Student: The target is a peptidase C1A papain C-terminal domain-containing protein from Pentapetalae.

Target sequence: MVPKNDEEALLKAAANQPVSVALEGTGRDFQLYSGGVFTGDCGNSLTHAATIVGYGTSEEGLNYWLIKNSWGETWGENGYMRIQRNVETQGGLCGIAMKASYPIA

Starting nanobody, numbered sequentially along the chain: QVQLQESGGGLVQPGGSLRLSCAASGFTSSILSMRWYRQAPGEEREFVAFIFRFLNLINYADSVKGRFTISRDNGKNTLYLQMNSLKPEDTAVYFCVALLKDLRFSWGQGTQVTVSS

This is the structural model for those sequences.
């Protein structure tokens, strides 16, 4: 439903509803994430599902996606992660733009 | 569940201001973000702004940036939309919307804003 590898299309979709995404969630930096905008090393092996529930720009000027993870409220920022948006990598950081979809009612 | 009640709509001249309110009641601990959408006659609903409950994350549609300000009253579960420099193009029914923890929307009934000479 969302064009692959197109973070601008993903942003338009995320403005209107939560968006299901796949990403690489098995890396050490991702699993140990505790706060801030994640800019760490990440591949694009789509091993994990999460949901984009928002987006924004940090005080430092970093664009990010806000994702809801399924690892409980003690992981990340109360169970959420800010992950860098608009990276040069074609599929986005951790492959977040590679397989995005939302239900059509 | 969650009930939303909008107020503050009305008729205003171009360049004028209005402040919309949305009171949330019921199971408000389930709210992740609160949002404003609008719909003009014959048009699809359009995103206006959202605010995320726990991170104070705020975003606006490009068409309203710099003119509208979304805010909330932490003690009263009330969402606000301050609308300044209103244009005829802002005429619409404005809906308060809550995104819940189960990722579903709860919608208010809407409040009419009319910007006309």
């Amino acid at each position: 439903m969302v064009p692959k590898n197109d973070e601008e299309a993903l942003l338009k979709a995320a403005a209107n509803q939560p968006v299901s995404v796949a990403l690489e969630g098995t890396g050490r930096d991702f699993q140990l994430y505790s706060g801030g905008v994640f800019t760490g090393d990440c591949g694009n092996s789509l091993t994990h599902a999460a949901t984009i529930v928002g987006y924004g720009t940090s005080e430092e000027g970093l664009n990010y996606w806000l994702i809801k993870n399924s690892w409980g409220e003690t992981w990340g920022e109360n169970g959420y992660m800010r992950i860098q948006r608009n990276v040069e990598t074609q599929g986005g950081l951790c492959g977040i733009a590679m397989k995005a979809s939302y239900p059509i009612a | 569940q969650v009930q939303l009640q909008e107020s503050g709509g009305g008729l205003v001249q171009p360049g004028g201001s209005l402040r919309l309110s949305c009171a949330a009641s019921g199971f408000t601990s389930s709210i992740l973000s609160m949002r404003w959408y609008r719909q003009a006659p014959g048009e699809e609903r359009e995103f206006v702004a959202f605010i995320f409950r726990f991170l104070n994350l705020i975003n606006y549609a490009d068409s309203v940036k710099g003119r509208f300000t979304i805010s909330r009253d932490n003690g009263k579960n009330t969402l606000y939309l301050q609308m300044n420099s209103l244009k005829p193009e802002d005429t619409a029914v404005y809906f308060c919307v809550a995104l819940l923890k189960d990722l579903r929307f709860s919608w208010g009934q809407g409040t009419q804003v009319t910007v006309s000479s």

Tutor: All the structures and binding outcomes here are computational predictions, and none has been measured.

Student: What does Leu32Phe + Phe105Asp do to the nanobody?

Tutor: It ranks worse than the starting sequence. Leu32 in CDR1 rests against target Tyr80, and Phe105 in CDR3 against target Pro18. The mutant has no reliable docking arrangement, so its contacts are unknown, but a charged aspartate is probably a poor partner for proline's nonpolar ring.

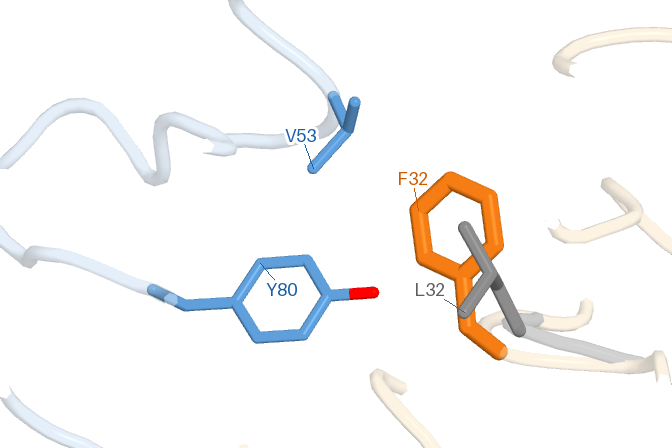
Leu32Phe near target Val53 and Tyr80, with the old side chain gray, the new one orange and target residues blue. In every panel, a dashed line is a polar contact in that particular model; the discussion ignores those that don't recur across predictions.

Student: And Leu32Phe + Leu103Phe?

Tutor: The predicted effect is negative. Leu103 in CDR3 ordinarily touches target Thr51, but with both leucines enlarged, the nanobody cannot be placed with confidence. Crowding at either site is possible.

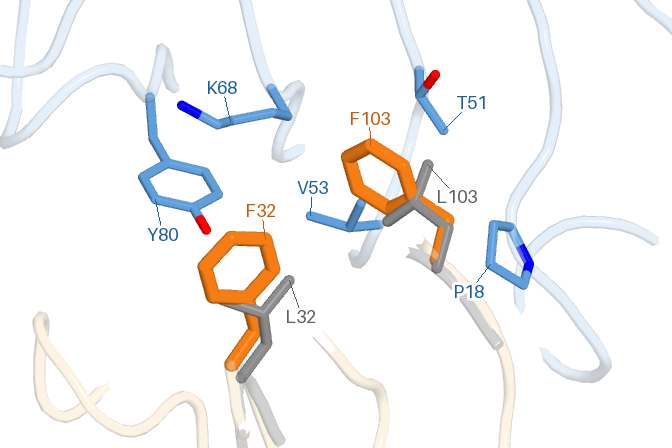
Leu103Phe and Leu32Phe with target Pro18, Thr51, Val53, Lys68 and Tyr80.

Student: What about Phe52His + Leu99Asn?

Tutor: That scores below the parent sequence, with no dependable pose. Phe52 in CDR2 covers target Val53, Leu66 and Tyr80, while Leu99 in CDR3 meets target Pro18. Polar replacements probably suit these largely hydrophobic surfaces less well.

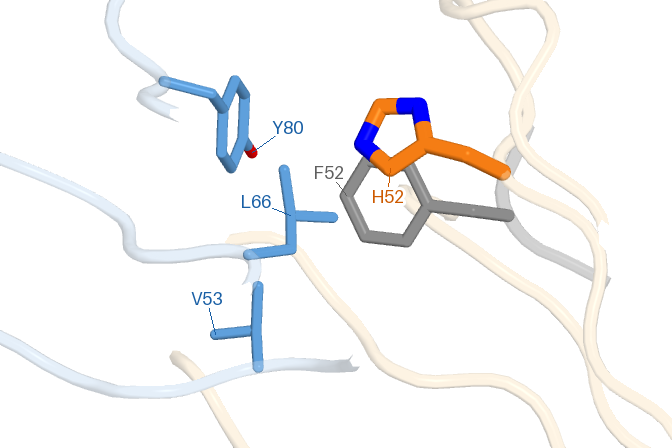
Phe52His beside target Val53, Leu66 and Tyr80.

Student: How does Asn59Thr + Leu103Ser fare?

Tutor: It is a poorer predicted binder, and its placement is uncertain. Asn59 in CDR2 lies against target Tyr55 and hydrogen-bonds to its backbone. Threonine could do likewise, whereas serine lacks the bulk Leu103 brings to target Thr51, so I suspect the serine.

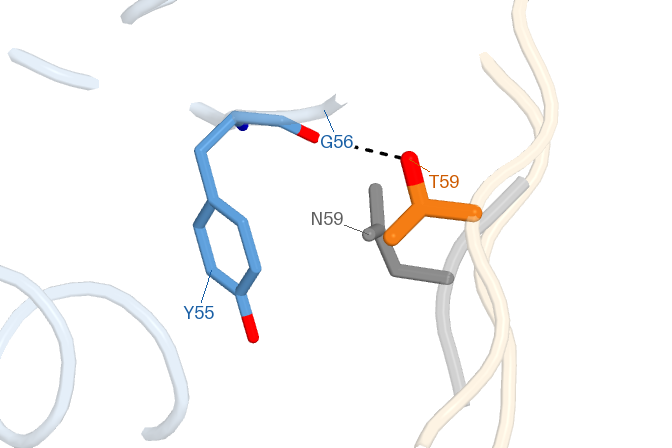
Asn59Thr with target Tyr55 and Gly56.

Student: What happens with Leu32Trp + Leu55Arg?

Tutor: It is predicted to bind more weakly, again without a settled pose. Tryptophan may be too large beside target Tyr80, and arginine puts a charge where Leu55 in CDR2 meets the hydrophobic target Leu66.

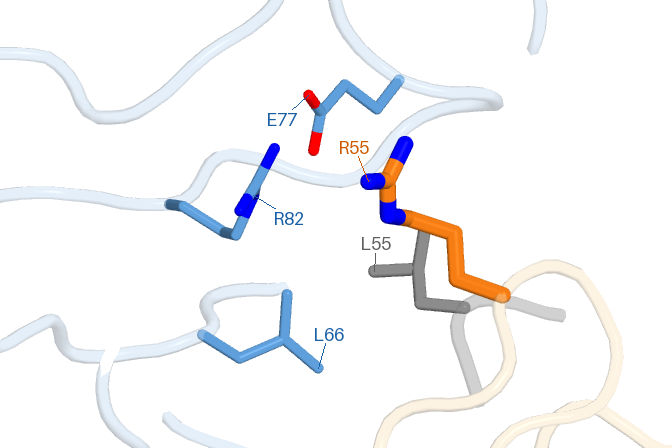
Leu55Arg near target Leu66, Glu77 and Arg82.

Student: And Leu32Ile + Arg53Ser + Leu103Phe?

Tutor: This ranks better and becomes the parent sequence. Phe103 extends beyond target Thr51 to Pro18, Val53 and Lys68, although the backbone of binder Lys101 loses its hydrogen bond to target Lys68. Ile32 only grazes target Tyr80, and binder position 53 has no consistent contact before or after. The broader packing may help, but no single substitution can take the credit.

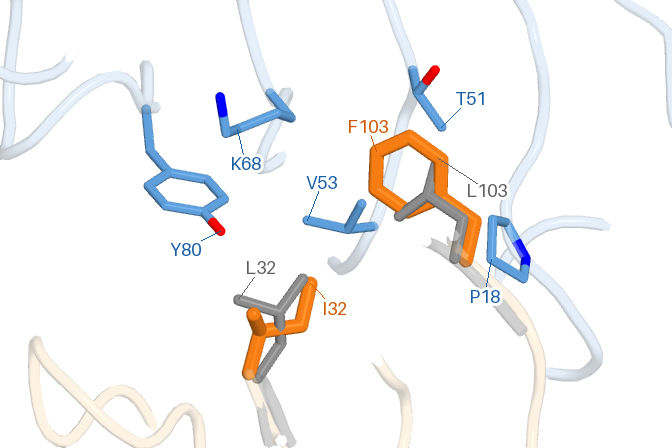
Leu103Phe and Leu32Ile with target Pro18, Thr51, Val53, Lys68 and Tyr80.

Student: What does Asn59Thr + Asp102Ser do on that background?

Tutor: The predicted effect is positive, so both are kept. In the parent sequence, Asn59 now only leans on target Tyr55. Thr59 restores the backbone hydrogen bond and also reaches target Gly56, while binder Phe52 trades target Tyr80 for Gly54. Neither residue at 102 makes steady contact, so threonine offers the more visible explanation, though it is not isolated.

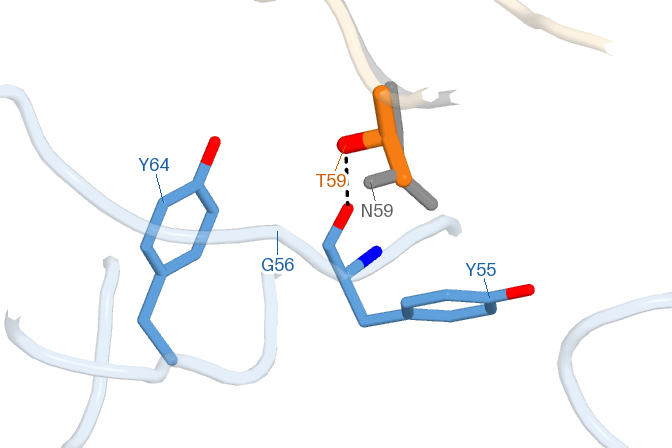
Asn59Thr with target Tyr55, Gly56 and Tyr64.

Student: How about Phe52Val + Leu57Trp?

Tutor: It scores far below the parent sequence and yields no trustworthy pose. Valine may be too short to span target Val53, Gly54 and Leu66 as Phe52 does. Tryptophan may crowd the spot where Leu57 in CDR2 fits against target Tyr64, Leu66 and Arg82.

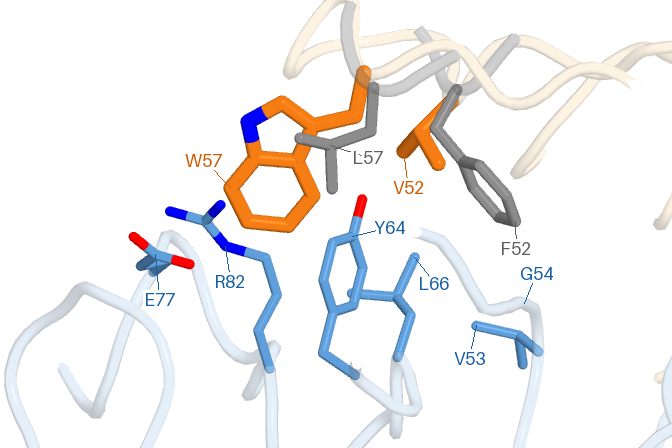
Leu57Trp and Phe52Val with target Val53, Gly54, Tyr64, Leu66 and Arg82.

Student: And Phe54Gly + Thr59Asn + Phe103Leu?

Tutor: That is predicted to bind much more weakly. Phe54 in CDR2 covers target Leu66 and Tyr80, whereas glycine just brushes target Asn78. Asn59 keeps the hydrogen bond but loses the packing against target Tyr55 and Gly56, and Leu103 gives up target Val53. New contacts elsewhere, including binder Leu55 with target Tyr80, apparently do not compensate.

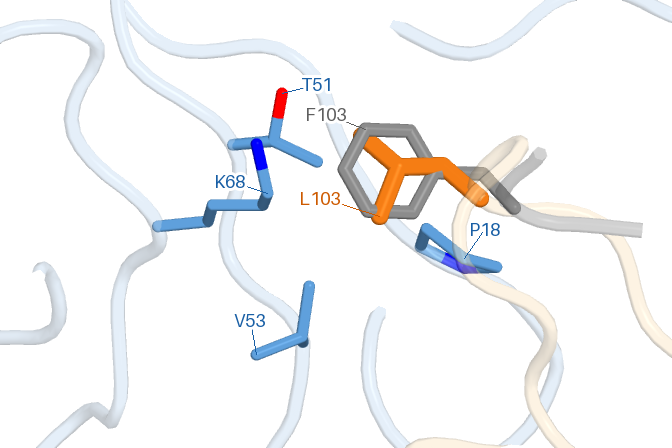
Phe103Leu with target Pro18, Thr51, Val53 and Lys68.

Student: What comes of Arg35His + Phe50Leu?

Tutor: It ranks far worse, with no convincing placement. Arg35 in CDR1 hydrogen-bonds to the backbone of target Val53, which the shorter histidine may not reach. Leucine also removes the flat ring that Phe50 in CDR2 lays over target Gly54 and Tyr55.

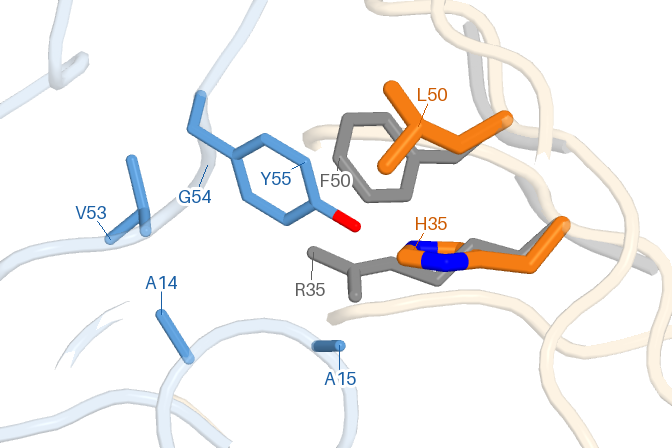
Phe50Leu and Arg35His near target Ala15, Val53, Gly54 and Tyr55.

Student: And Leu99Gln + Phe105Arg?

Tutor: The predicted effect is strongly negative, and the pose is unresolved. Leu99 touches target Pro18, and Phe105 lies along target Asn16, Gln17 and Pro18. Polar and charged side chains probably cover that proline less effectively.

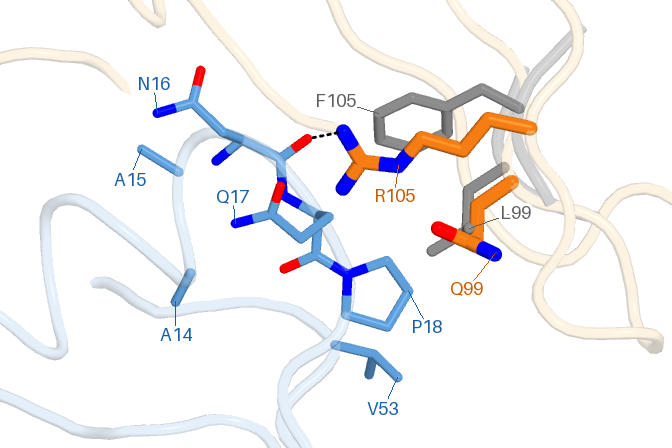
Phe105Arg and Leu99Gln with target Asn16, Gln17, Pro18 and Val53.

Student: What about Leu55Ile + Phe103Leu?

Tutor: This is a better predicted binder and becomes the parent sequence. Leu55 sits by target Glu77 at this stage, while Ile55 meets target Leu66, a more natural hydrophobic partner. Leu103 keeps target Thr51 and Lys68 but lets go of Pro18 and Val53, and the backbone hydrogen bond from binder Lys101 returns. Binder Tyr37 gains target Asn16, and binder Leu57 swaps target Arg82 for Tyr55. Wider coverage at 103 is evidently not essential.

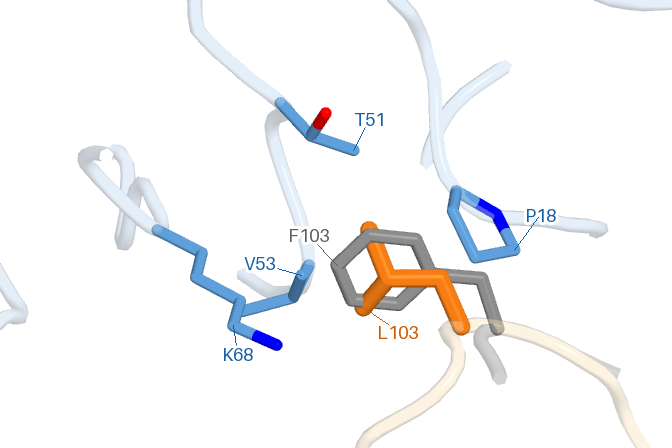
Phe103Leu beside target Pro18, Thr51, Val53 and Lys68.

Student: How does Leu99Phe + Phe105Leu fare?

Tutor: It is a much poorer predicted binder, with no reliable pose. Leu99 now touches target Pro18 and Val53, and Phe105 still lines target Asn16 to Pro18. The swap preserves hydrophobicity, which suggests that shape matters here too.

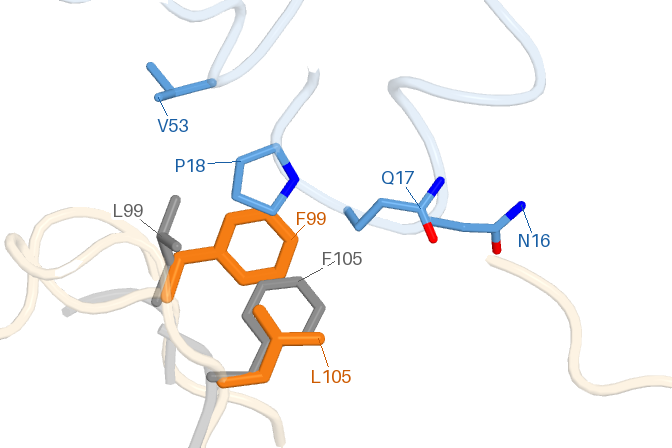
Phe105Leu and Leu99Phe with target Asn16, Gln17, Pro18 and Val53.

Student: And Ile55Leu + Leu103Ile?

Tutor: That scores below the parent sequence. Leu55 leaves target Leu66 for Glu77, Ile103 exchanges target Thr51 for Pro18 while keeping Lys68, and binder Leu57 loses target Tyr55. Even side chains of equal size seem to pack differently when their branching changes.

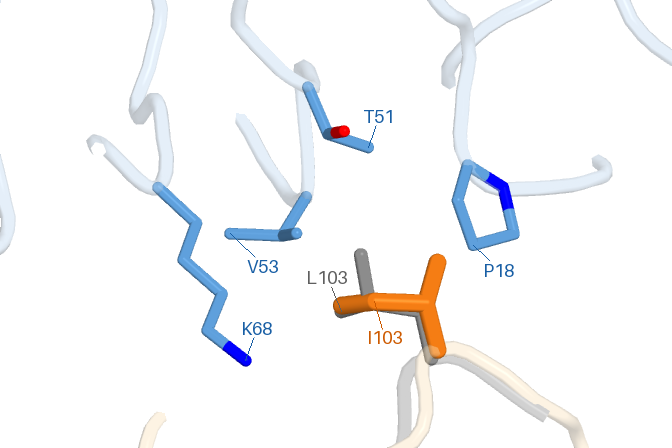
Leu103Ile with target Pro18, Thr51, Val53 and Lys68.

Student: What does Leu57Ile + Lys101Leu do?

Tutor: It ranks worse. Ile57 retains target Tyr64 and Leu66 but trades Tyr55 for Arg82. Leu101 makes only marginal contact with target Lys68 and Tyr80, and the hydrogen bond to Lys68 disappears. That bond uses the binder's backbone, so the side chain may influence how the loop sits.

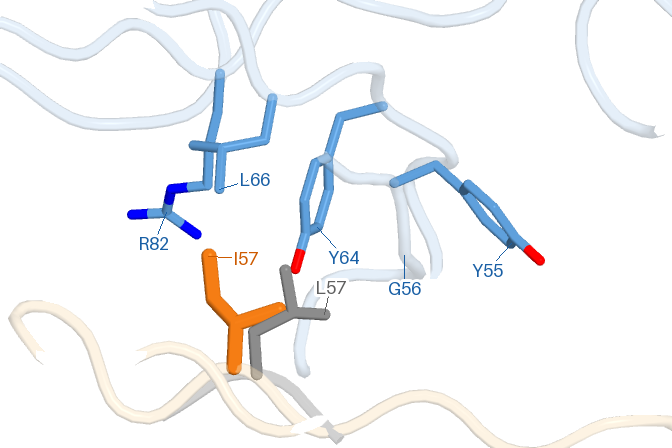
Leu57Ile with target Tyr55, Tyr64, Leu66 and Arg82.

Student: And Ile32Leu + Phe54Gly?

Tutor: The mutant is predicted to bind far more weakly. Ile32 and Phe54 both rest against target Tyr80 in the parent sequence. Leu32 moves to target Lys68, Gly54 forms a backbone hydrogen bond to target Asn78, and the whole nanobody shifts. Binder Phe52 picks up Tyr80, but apparently cannot make up for the losses.

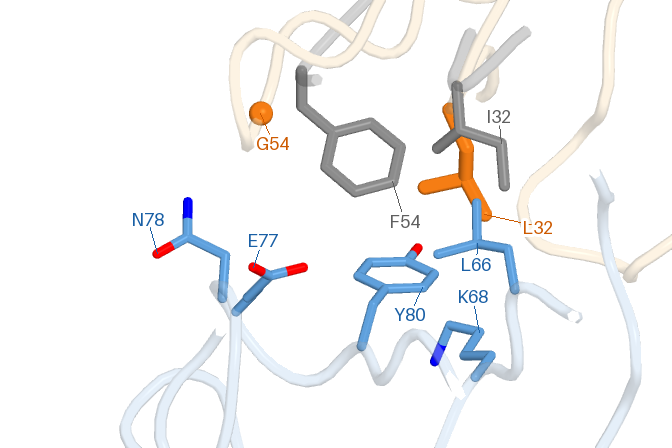
Phe54Gly and Ile32Leu near target Leu66, Lys68, Asn78 and Tyr80.

Student: What about Phe54Val + Leu103Phe?

Tutor: It ranks far worse. Val54 leaves target Tyr80 to touch Asn78 and hydrogen-bond to it through the binder backbone. Phe103 regains target Pro18 and Val53, while binder framework residues Tyr37 and Phe47 lose packing against target Asn16 and Ala15, respectively. Phe103 has appeared in an improved design, whereas every mutant lacking Phe54 falls sharply, so losing that ring is the likelier cause.

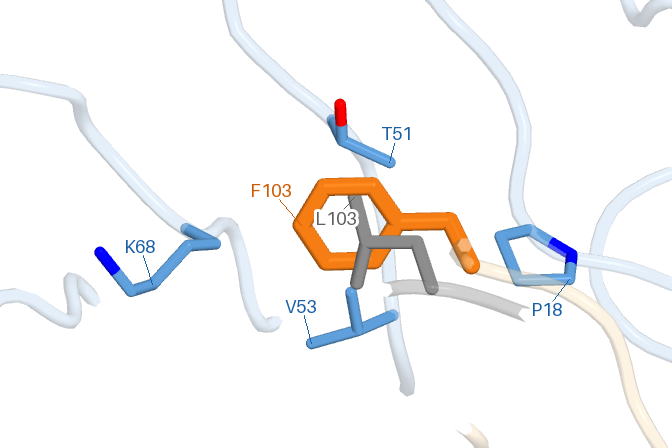
Leu103Phe with target Pro18, Thr51, Val53 and Lys68.

Student: And Phe50Ala + Thr59Val?

Tutor: The predicted effect is large and negative. Ala50 makes no steady contact where Phe50 covers target Gly54 and Tyr55. Val59 still touches Tyr55 but lacks the hydroxyl needed to hydrogen-bond to its backbone. Binder Lys101 also loses its bond to target Lys68.

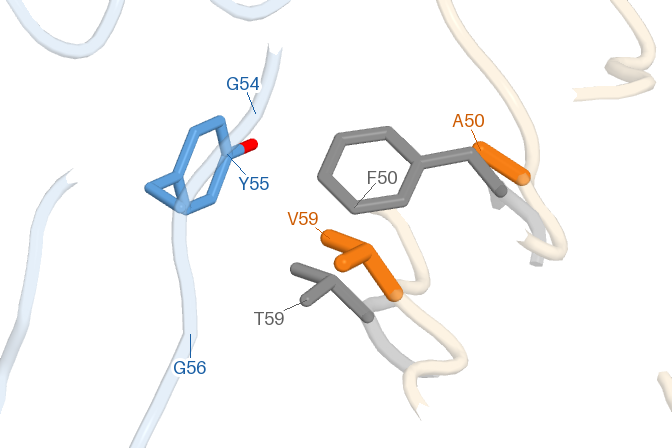
Thr59Val and Phe50Ala with target Gly54, Tyr55 and Gly56.

Student: How does Arg35Glu + Leu99Gln + Phe105Tyr do?

Tutor: It scores far below the parent sequence and cannot be docked confidently. Glutamate cannot donate Arg35's hydrogen bond to the backbone of target Val53, and the other substitutions add polarity around target Pro18. Their separate effects are unknown.

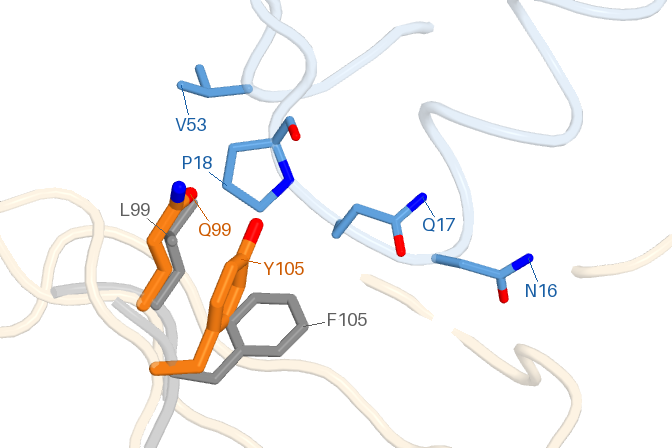
Phe105Tyr and Leu99Gln, laid onto the parent sequence's pose, with target Asn16, Gln17, Pro18 and Val53.

Student: Which design comes out best overall?

Tutor: The one carrying Leu32Ile + Arg53Ser + Leu55Ile + Asn59Thr + Asp102Ser, with position 103 back at leucine. It ranks far better than the start, and its predicted interface is moderately confident.

Its sequence is: QVQLQESGGGLVQPGGSLRLSCAASGFTSSIISMRWYRQAPGEEREFVAFIFSFINLITYADSVKGRFTISRDNGKNTLYLQMNSLKPEDTAVYFCVALLKSLRFSWGQGTQVTVSS

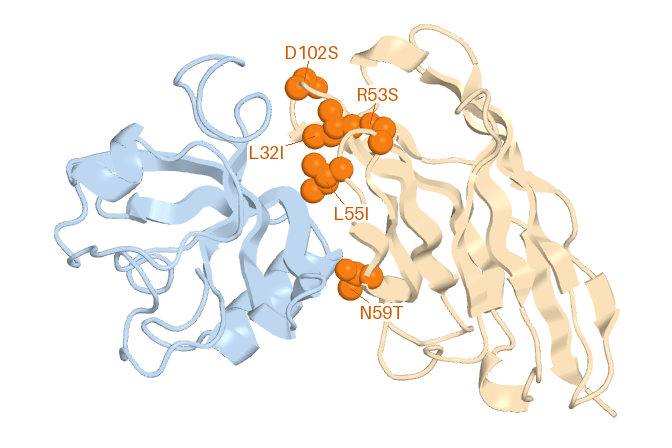
The whole final complex, with the target pale blue, the binder pale orange and side chains that differ from the start as orange spheres.

Student: So what does this target want from a binder?

Tutor: The predictions favor closely fitted hydrophobic side chains over the target's strands. In CDR2, that means aromatic Phe50 and Phe52 across target Val53 to Tyr55, Phe54 against target Tyr80, and aliphatic Ile55 and Leu57 around target Leu66. Ile32 in CDR1 also meets Tyr80. In CDR3, they favor Leu99 and Phe105 around target Pro18, and leucine at 103 by target Thr51 and Lys68, where phenylalanine can also fit.

Hydrogen bonds complete the predicted interface. Binder Arg35, Tyr37 and Thr59 engage the backbone of target Val53, Ala15 and Tyr55, respectively, and the backbone of binder Lys101 engages target Lys68.

The predictions disfavor shrinking the CDR2 rings, placing aromatics at 32, putting polar or charged residues at 99 and 105, and replacing Arg35 or removing the hydrogen-bonding group at 59. Since every mutant combines substitutions, these preferences for individual positions remain inferences.